# Designing a minibinder against ribonuclease VapC

Target, ribonuclease VapC: MFIIETDVIYAVMKREDPLKSRARLILRKARKLYCSSATLVEVLSVLKALGEFESIAPKIGVLGNLPNIGFLPVTPEIADKAARIHLKKQLTFFDSFYAATALALDATLVSSDTAFEGVPGLKYMPISEYVSEVLGESIT

Starting binder: MDEEEEKELKEKLQKVLDAIDEYKKNGNISEEEIKEAKIDFLMKLLDMEDAKEIEKYMSELLAVLNKILK

The two are predicted to dock like this:
């Protein structure tokens, strides 16, 4: 079970992003992925701060219709775990939710952020490793 | 975009997805090919600039799909 987070979702939605080609490849080729619903809140929050909310908000419904992505709820148990991770200063606020979700489900978190390596018990995979080892695609 | 425009976009999105599913019923197209077609369509929408571009593309695609399904 693989969980993607905001860096992949945001990259596919922006016009330009260093991860855009890899994010597109992941979303096209993965058989099944999961994403926290907290990612949608984070993306909308960033876009609102950038003044891009109105032009991008219709794309949330588009993301929800992707047949190979399941959106996971933020339960009270996951929120409690995320708060503890964040209070220990292991991760930033939103990243704590992605880690907590992955820990609760014993899932592998796919991300470009190496900060996840330091979270005890968390299965973490860099995006480049996911593309090469799980998807079997070249990284160029 | 107002509430009426948003409702129309959602309805068109669902109509395109339904038409792609109908293609499966009418042809020798595998479940995987239908899934890939849906992903390609949705990824195209994610690359668009705004709701106006999205609406225009879906309207054009629906016109083509309705002809094929008839």
């Amino acid at each position: 079970m693989f969980i993607i987070e905001t860096d992949v979702i945001y990259a596919v939605m922006k016009r330009e992003d260093p991860l855009k080609s890899r994010a597109r490849l992941i979303l096209r080729k993965a058989r099944k992925l999961y994403c926290s619903s907290a990612t949608l809140v984070e993306v909308l929050s960033v876009l609102k701060a950038l003044g891009e909310f109105e032009s991008i908000a219709p794309k949330i419904g588009v993301l929800g219709n992707l047949p190979n992505i399941g959106f996971l709820p933020v339960t009270p148990e996951i929120a409690d775990k995320a708060a503890r991770i964040h209070l220990k200063k292991q991760l930033t606020f939103f990243d704590s939710f992605y880690a907590a979700t992955a820990l609760a489900l014993d899932a592998t978190l796919v991300s470009s952020d190496t900060a996840f390596e330091g979270v005890p018990g968390l299965k973490y995979m860099p995006i480049s490793e996911y593309v090469s080892e799980v998807l079997g695609e070249s990284i160029t | 975009m107002d509430e009426e425009e948003e409702k129309e976009l959602k309805e068109k999105l669902q109509k395109v997805l339904d038409a792609i599913d109908e293609y499966k019923k009418n042809g020798n197209i595998s479940e995987e090919e239908i899934k890939e077609a849906k992903i390609d369509f949705l990824m195209k929408l994610l690359d668009m600039e705004d709701a106006k571009e999205i609406e225009k593309y879906m309207s054009e695609l629906l016109a083509v799909l309705n002809k094929i399904l008839k």

All structures and outcomes here are computed predictions that only experiments could confirm.

## 1. E36->Q/D40->E

On binder helix 2, E36 has no steady target contact and D40 forms a salt bridge with target R28. What does mutating both do?

Result: The design ranks higher and becomes the working design. E40 keeps the bridge and Q36 grazes R28, though some nearby packing is lost. Glutamate's longer reach may suit the bridge, but either mutation could be responsible.

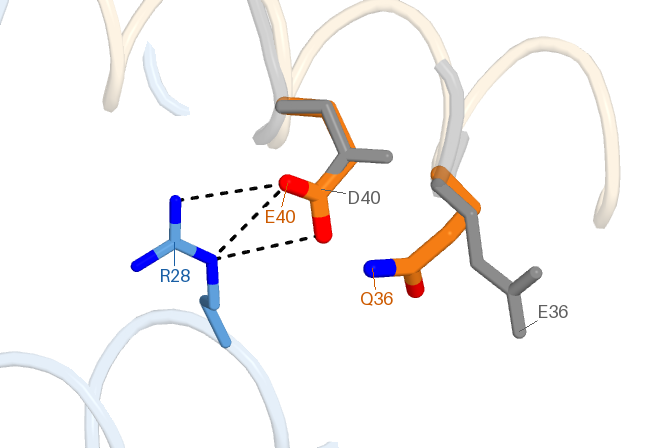
D40->E and E36->Q beside target R28, with old side chains gray, new ones orange and target residues blue. Only one of the repeated predictions is pictured each time, with dashes for its possible hydrogen bonds; the discussion ignores those that don't recur across predictions.

## 2. E22->Q/K35->M

Binder K35, on helix 2, rests against target P67 and N68, while E22, on helix 1, has no steady partner. Does removing their charges matter?

Result: The ranking hardly moves, and the working design stays. M35 packs against P67 alone, suggesting that lysine is not essential here.

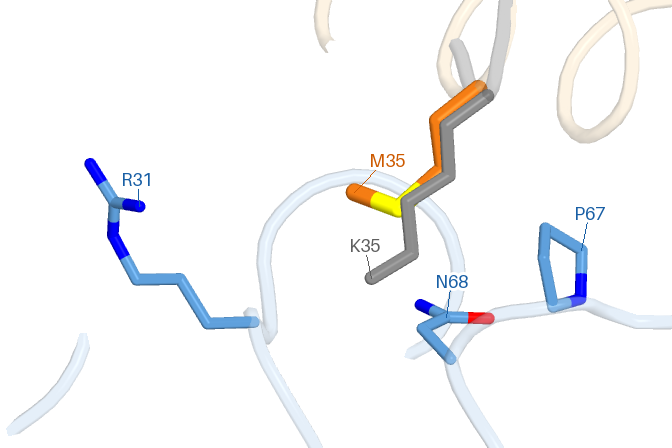
K35->M near target R31, P67 and N68.

## 3. M58->L/N66->M

Neither of these binder helix 3 residues steadily touches the target. What follows from replacing them?

Result: The design scores about the same and is set aside. Both positions remain out of contact, although binder L13 now leans on target V62.

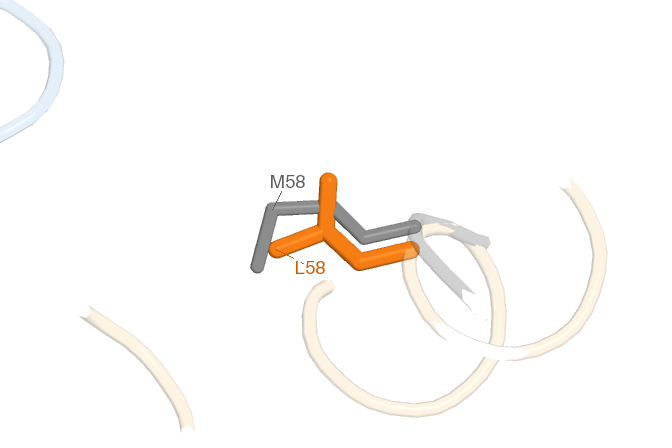
M58->L, with no target residue close enough to draw.

## 4. K38->E/L46->G

On binder helix 2, K38 grazes target P67, while L46 nestles among target V12, K59, V62 and L63. How do glutamate and glycine fare?

Result: The design ranks far lower and is dropped. The binder shifts, with E38 hydrogen-bonding to target N65 and the G46 backbone to that of target R15. These bonds probably cannot replace leucine's hydrophobic packing, though the charge reversal may also cost something.

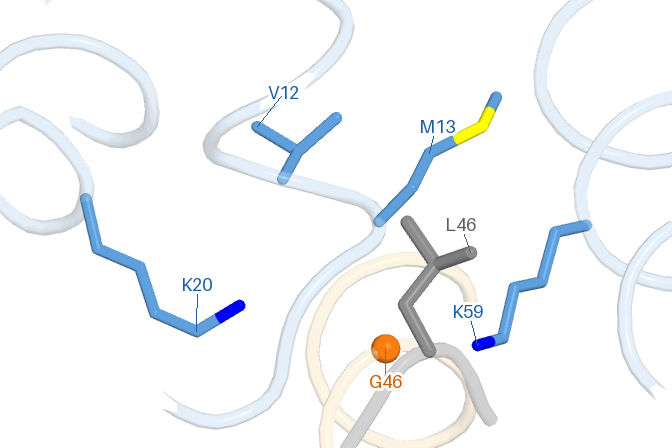
L46->G with target V12, M13, K20 and K59, the old binder overlaid on the new pose.

## 5. L13->R/E49->D/A51->P

Binder L13, on helix 1, brushes target G61, V62 and N65. Loop residue E49 pairs with target R15, and A51, on helix 3, meets target P58. What if all three change?

Result: This scores above the working design and replaces it. R13 packs against target V62 and hydrogen-bonds to N65, while D49 bridges target R15 and K59. The added polar contacts may together outweigh the loss of position 51's packing and binder M48's backbone bond to K59.

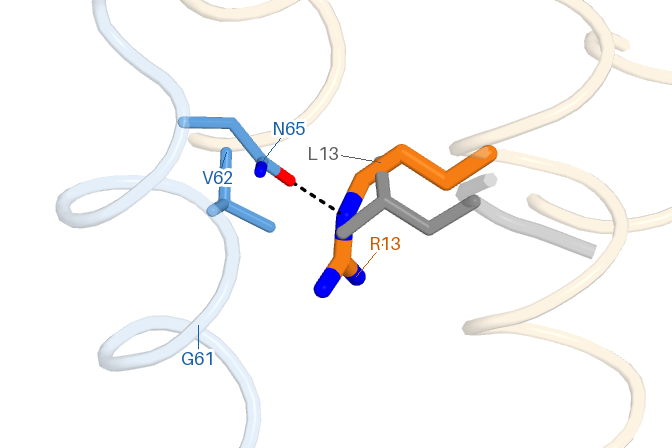
L13->R beside target G61, V62 and N65.

## 6. E11->R/K52->E

Binder E11 (helix 1) and K52 (helix 3) lack steady target contacts. What does reversing their charges do?

Result: Predicted binding is essentially unchanged, so neither mutation is kept. The new side chains also find no partner.

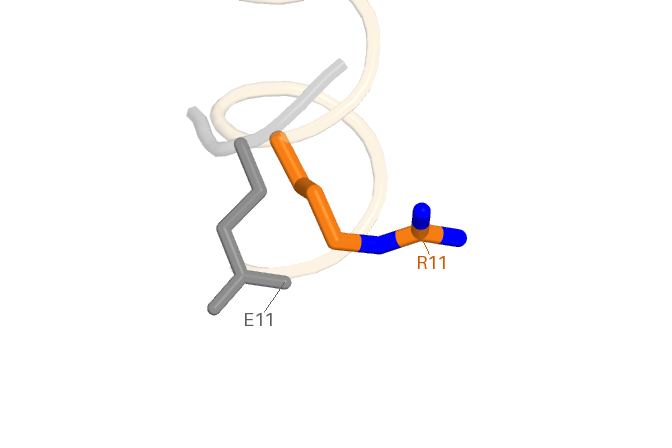
E11->R, with no target residue within drawing range.

## 7. Q14->M/E40->D/L42->K

Binder Q14, on helix 1, grazes target N65. On helix 2, E40 bridges target R28, and L42 lies against target V62, N65 and L66. How does this combination compare?

Result: It is predicted to bind far worse and is discarded. No reliable bound arrangement emerges. Placing charged lysine against a largely hydrophobic patch is a plausible cause, though it is not tested alone.

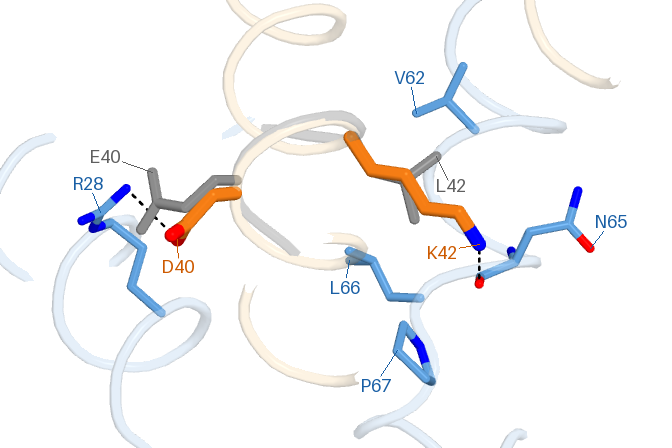
L42->K and E40->D with target R28, V62, N65, L66 and P67.

## 8. E32->R/L42->I/D49->T

Binder E32, on helix 2, brushes target R31, L42 covers the patch around target V62, and D49 bridges target R15 and K59. Where do these replacements rank?

Result: Lower, so the working design stands. I42 keeps the same partners, but T49 loses both bridges, R32 brings positive charge near R31, and binder L45 and L46 lose some packing. Poorer charge pairing and isoleucine's different shape could both contribute.

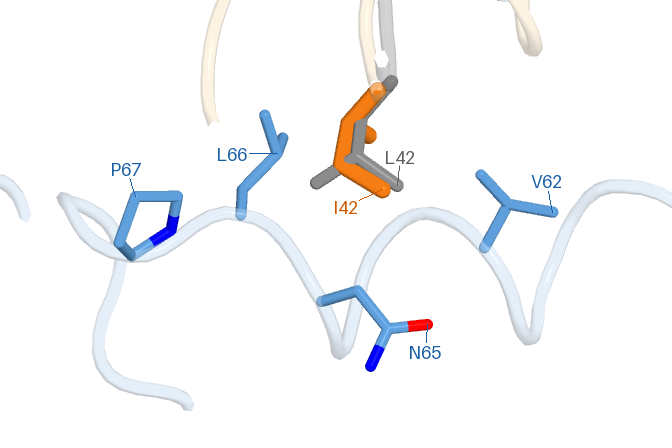
L42->I against target V62, N65, L66 and P67.

## 9. Q36->E/I39->S

On binder helix 2, Q36 now hydrogen-bonds to the backbone of target R28, and I39 sits against target R28, P67 and N68. What do an acid and a small polar residue do here?

Result: The design scores far below the working design and is dropped. E36 gains salt bridges to target R28 and K29, but S39 only skims the surface, and packing around binder L45 and L46 changes. Lost hydrophobic bulk may outweigh the bridges, though glutamate at 36 could itself be unfavorable.

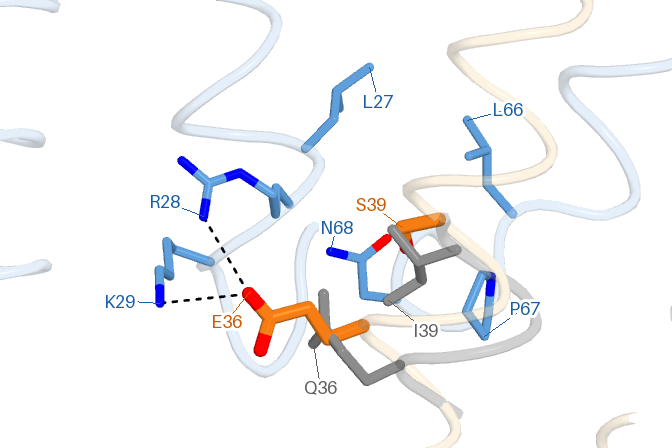
I39->S and Q36->E near target L27, R28, K29, P67 and N68.

## 10. R13->D/L42->M/L45->F

Binder R13, L42 and helix 2 neighbor L45 all touch target V62, and R13 also hydrogen-bonds to target N65. What happens when this cluster changes?

Result: The design ranks far lower and is not kept. It cannot be placed confidently on the target, so contacts offer no explanation. Losing arginine's reach or crowding V62 might be responsible.

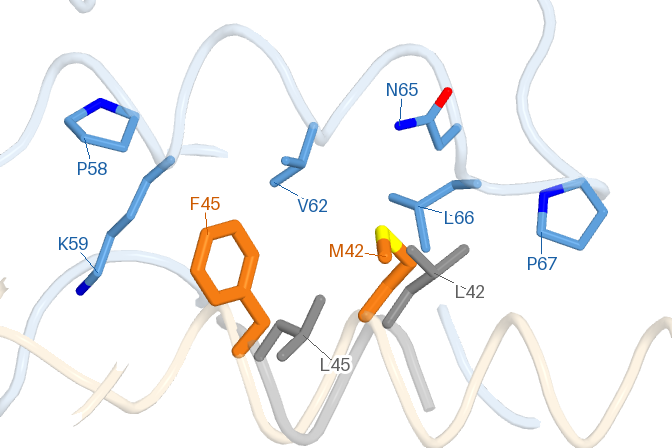
L42->M and L45->F near target P58, K59, V62, N65 and L66.

## 11. Q14->M/Y23->V

On binder helix 1, Q14 lightly touches target N65, and Y23 has no steady target contact. Do methionine and valine make a difference?

Result: The design is predicted to bind better and becomes the working design. M14 still only grazes N65, and V23 stays out of contact. The contacts do not explain the gain, and neither mutation can be credited alone.

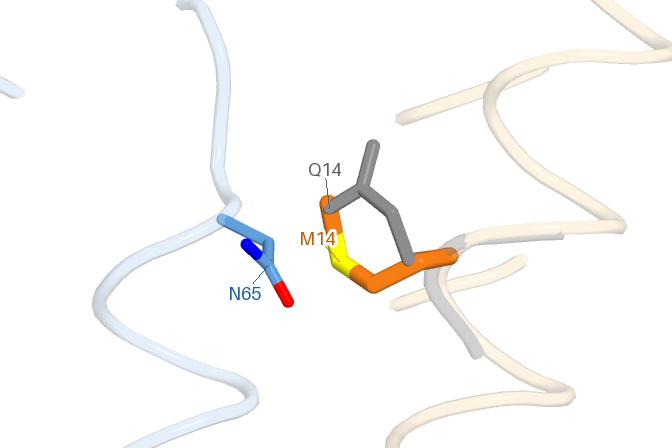
Q14->M beside target N65.

## 12. R13->F/L46->Y

Binder R13 contacts target V62 and N65, while L46 fits against target K59, V62 and L63. How do aromatic rings fare at these positions?

Result: They score far below the working design, which stays. The binder has no dependable placement. Tyrosine may be too bulky for leucine's site, and phenylalanine cannot make arginine's side-chain hydrogen bond.

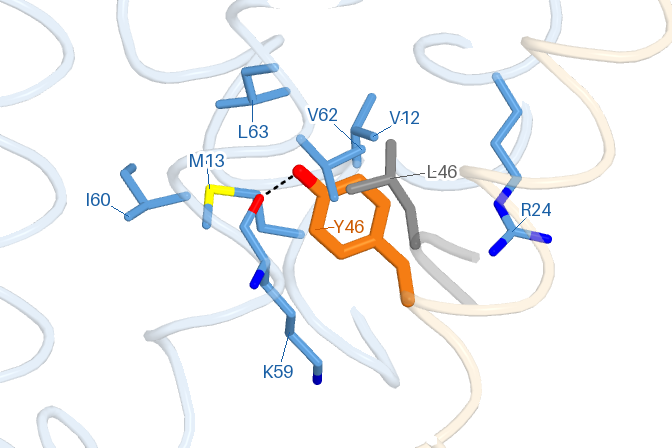
L46->Y among target V12, M13, R24, K59, V62 and L63.

## 13. L42->N/D49->Y

Binder L42 packs against target V62, N65 and L66, and D49 pairs with target R15 and K59. What if one turns polar and the other aromatic?

Result: The design ranks lower and is set aside. N42 keeps its neighbors and hydrogen-bonds to the N65 backbone, while Y49 rests against R15 and K59 without salt bridges. Binder L45 and M48 gain backbone bonds to K59, apparently too little to offset the lost charge or hydrophobicity.

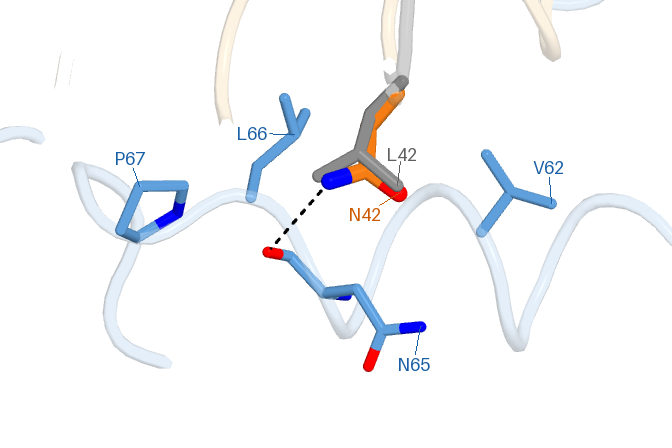
L42->N beside target V62, N65, L66 and P67.

## 14. K24->L/N28->Q/L62->F

Binder K24 (helix 1), N28 (a loop) and L62 (helix 3) make no steady target contacts. What comes of mutating them together?

Result: Predicted binding is worse, and the mutations are dropped. None gains a contact, so the interface gives no explanation. An effect on the binder's own fold is possible.

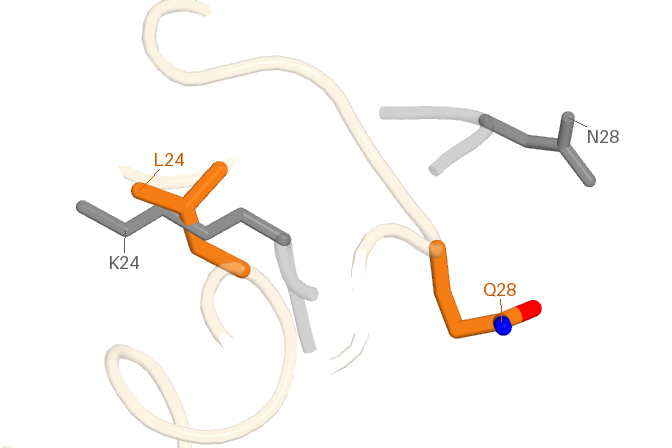
K24->L and N28->Q, with no target residue near enough to show.

## 15. E6->L/K52->E/K67->R

Binder E6, on helix 1, brushes target P58, while K52 and K67, on helix 3, have no steady partners. How does this trio score?

Result: About level with the working design, which is retained. L6 settles against P58, but this contact seems to add little.

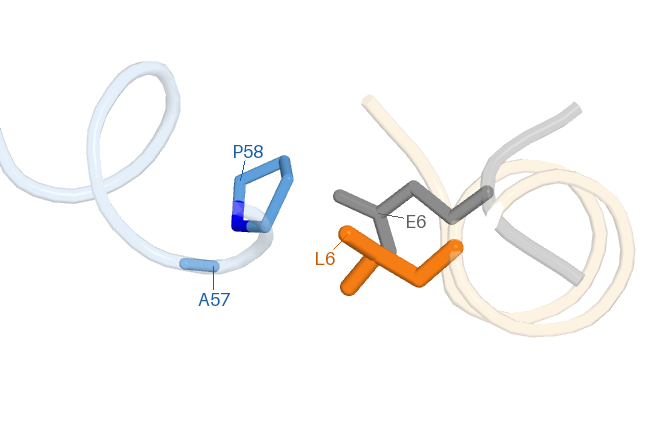
E6->L near target A57 and P58.

## 16. M1->P/E6->L/E11->R

At the binder's N-terminus, M1 rests on target P58, which binder E6 only grazes. E11 has no steady contact. What does changing all three do?

Result: The design ranks about the same and is not adopted. L6 gains packing against P58 as P1 loses it, possibly an exchange of minor contacts.

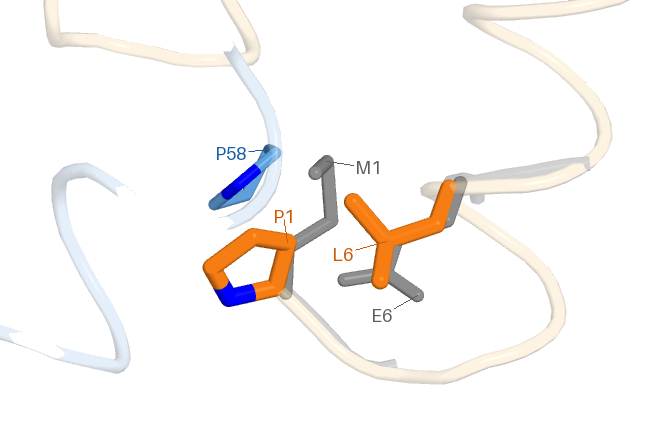
E6->L and M1->P beside target P58.

## What does this target want from a binder?

The best overall is design 11, which carries L13->R/Q14->M/Y23->V/E36->Q/D40->E/E49->D/A51->P. It ranks far higher than the start, and its interface is predicted with confidence.

Final binder: MDEEEEKELKEKRMKVLDAIDEVKKNGNISEEEIKQAKIEFLMKLLDMDDPKEIEKYMSELLAVLNKILK

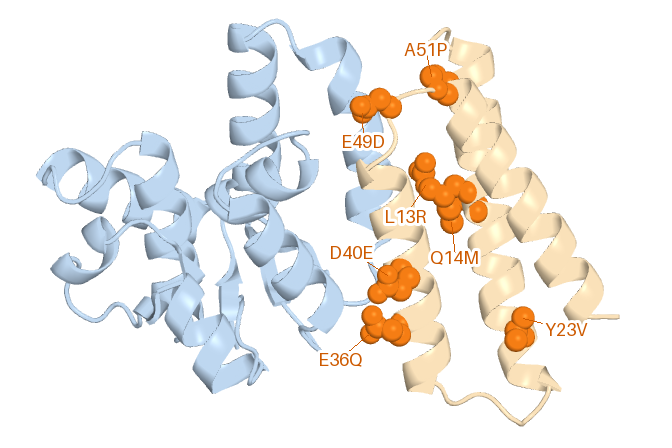
The final complex, with the target pale blue, the binder pale orange and side chains that differ from the start as orange spheres.

The predictions favor a hydrophobic face on binder helix 2. I39 meets target R28, P67 and N68, and M43 meets target V12, R24, L27 and R28. Binder L42, L45 and L46 gather around target V62. Isoleucine at 39 and leucine at 42, 45 and 46 look safest: every design replacing one ranks lower, although always with other mutations present.

Around that face, the predictions favor acids opposite the target's basic residues: binder E40 with target R28, D47 with target K20 and R24, and D49 with target R15 and K59. Long polar side chains add hydrogen bonds, from binder R13 to target N65 and from Q36 to the backbone of target R28.

They disfavor designs that put tiny, polar, charged or aromatic residues into the hydrophobic face, or that remove the acid at 49, even when new contacts appear. Mutations away from the interface are often neutral, but some shift the ranking in either direction, so they still need checking.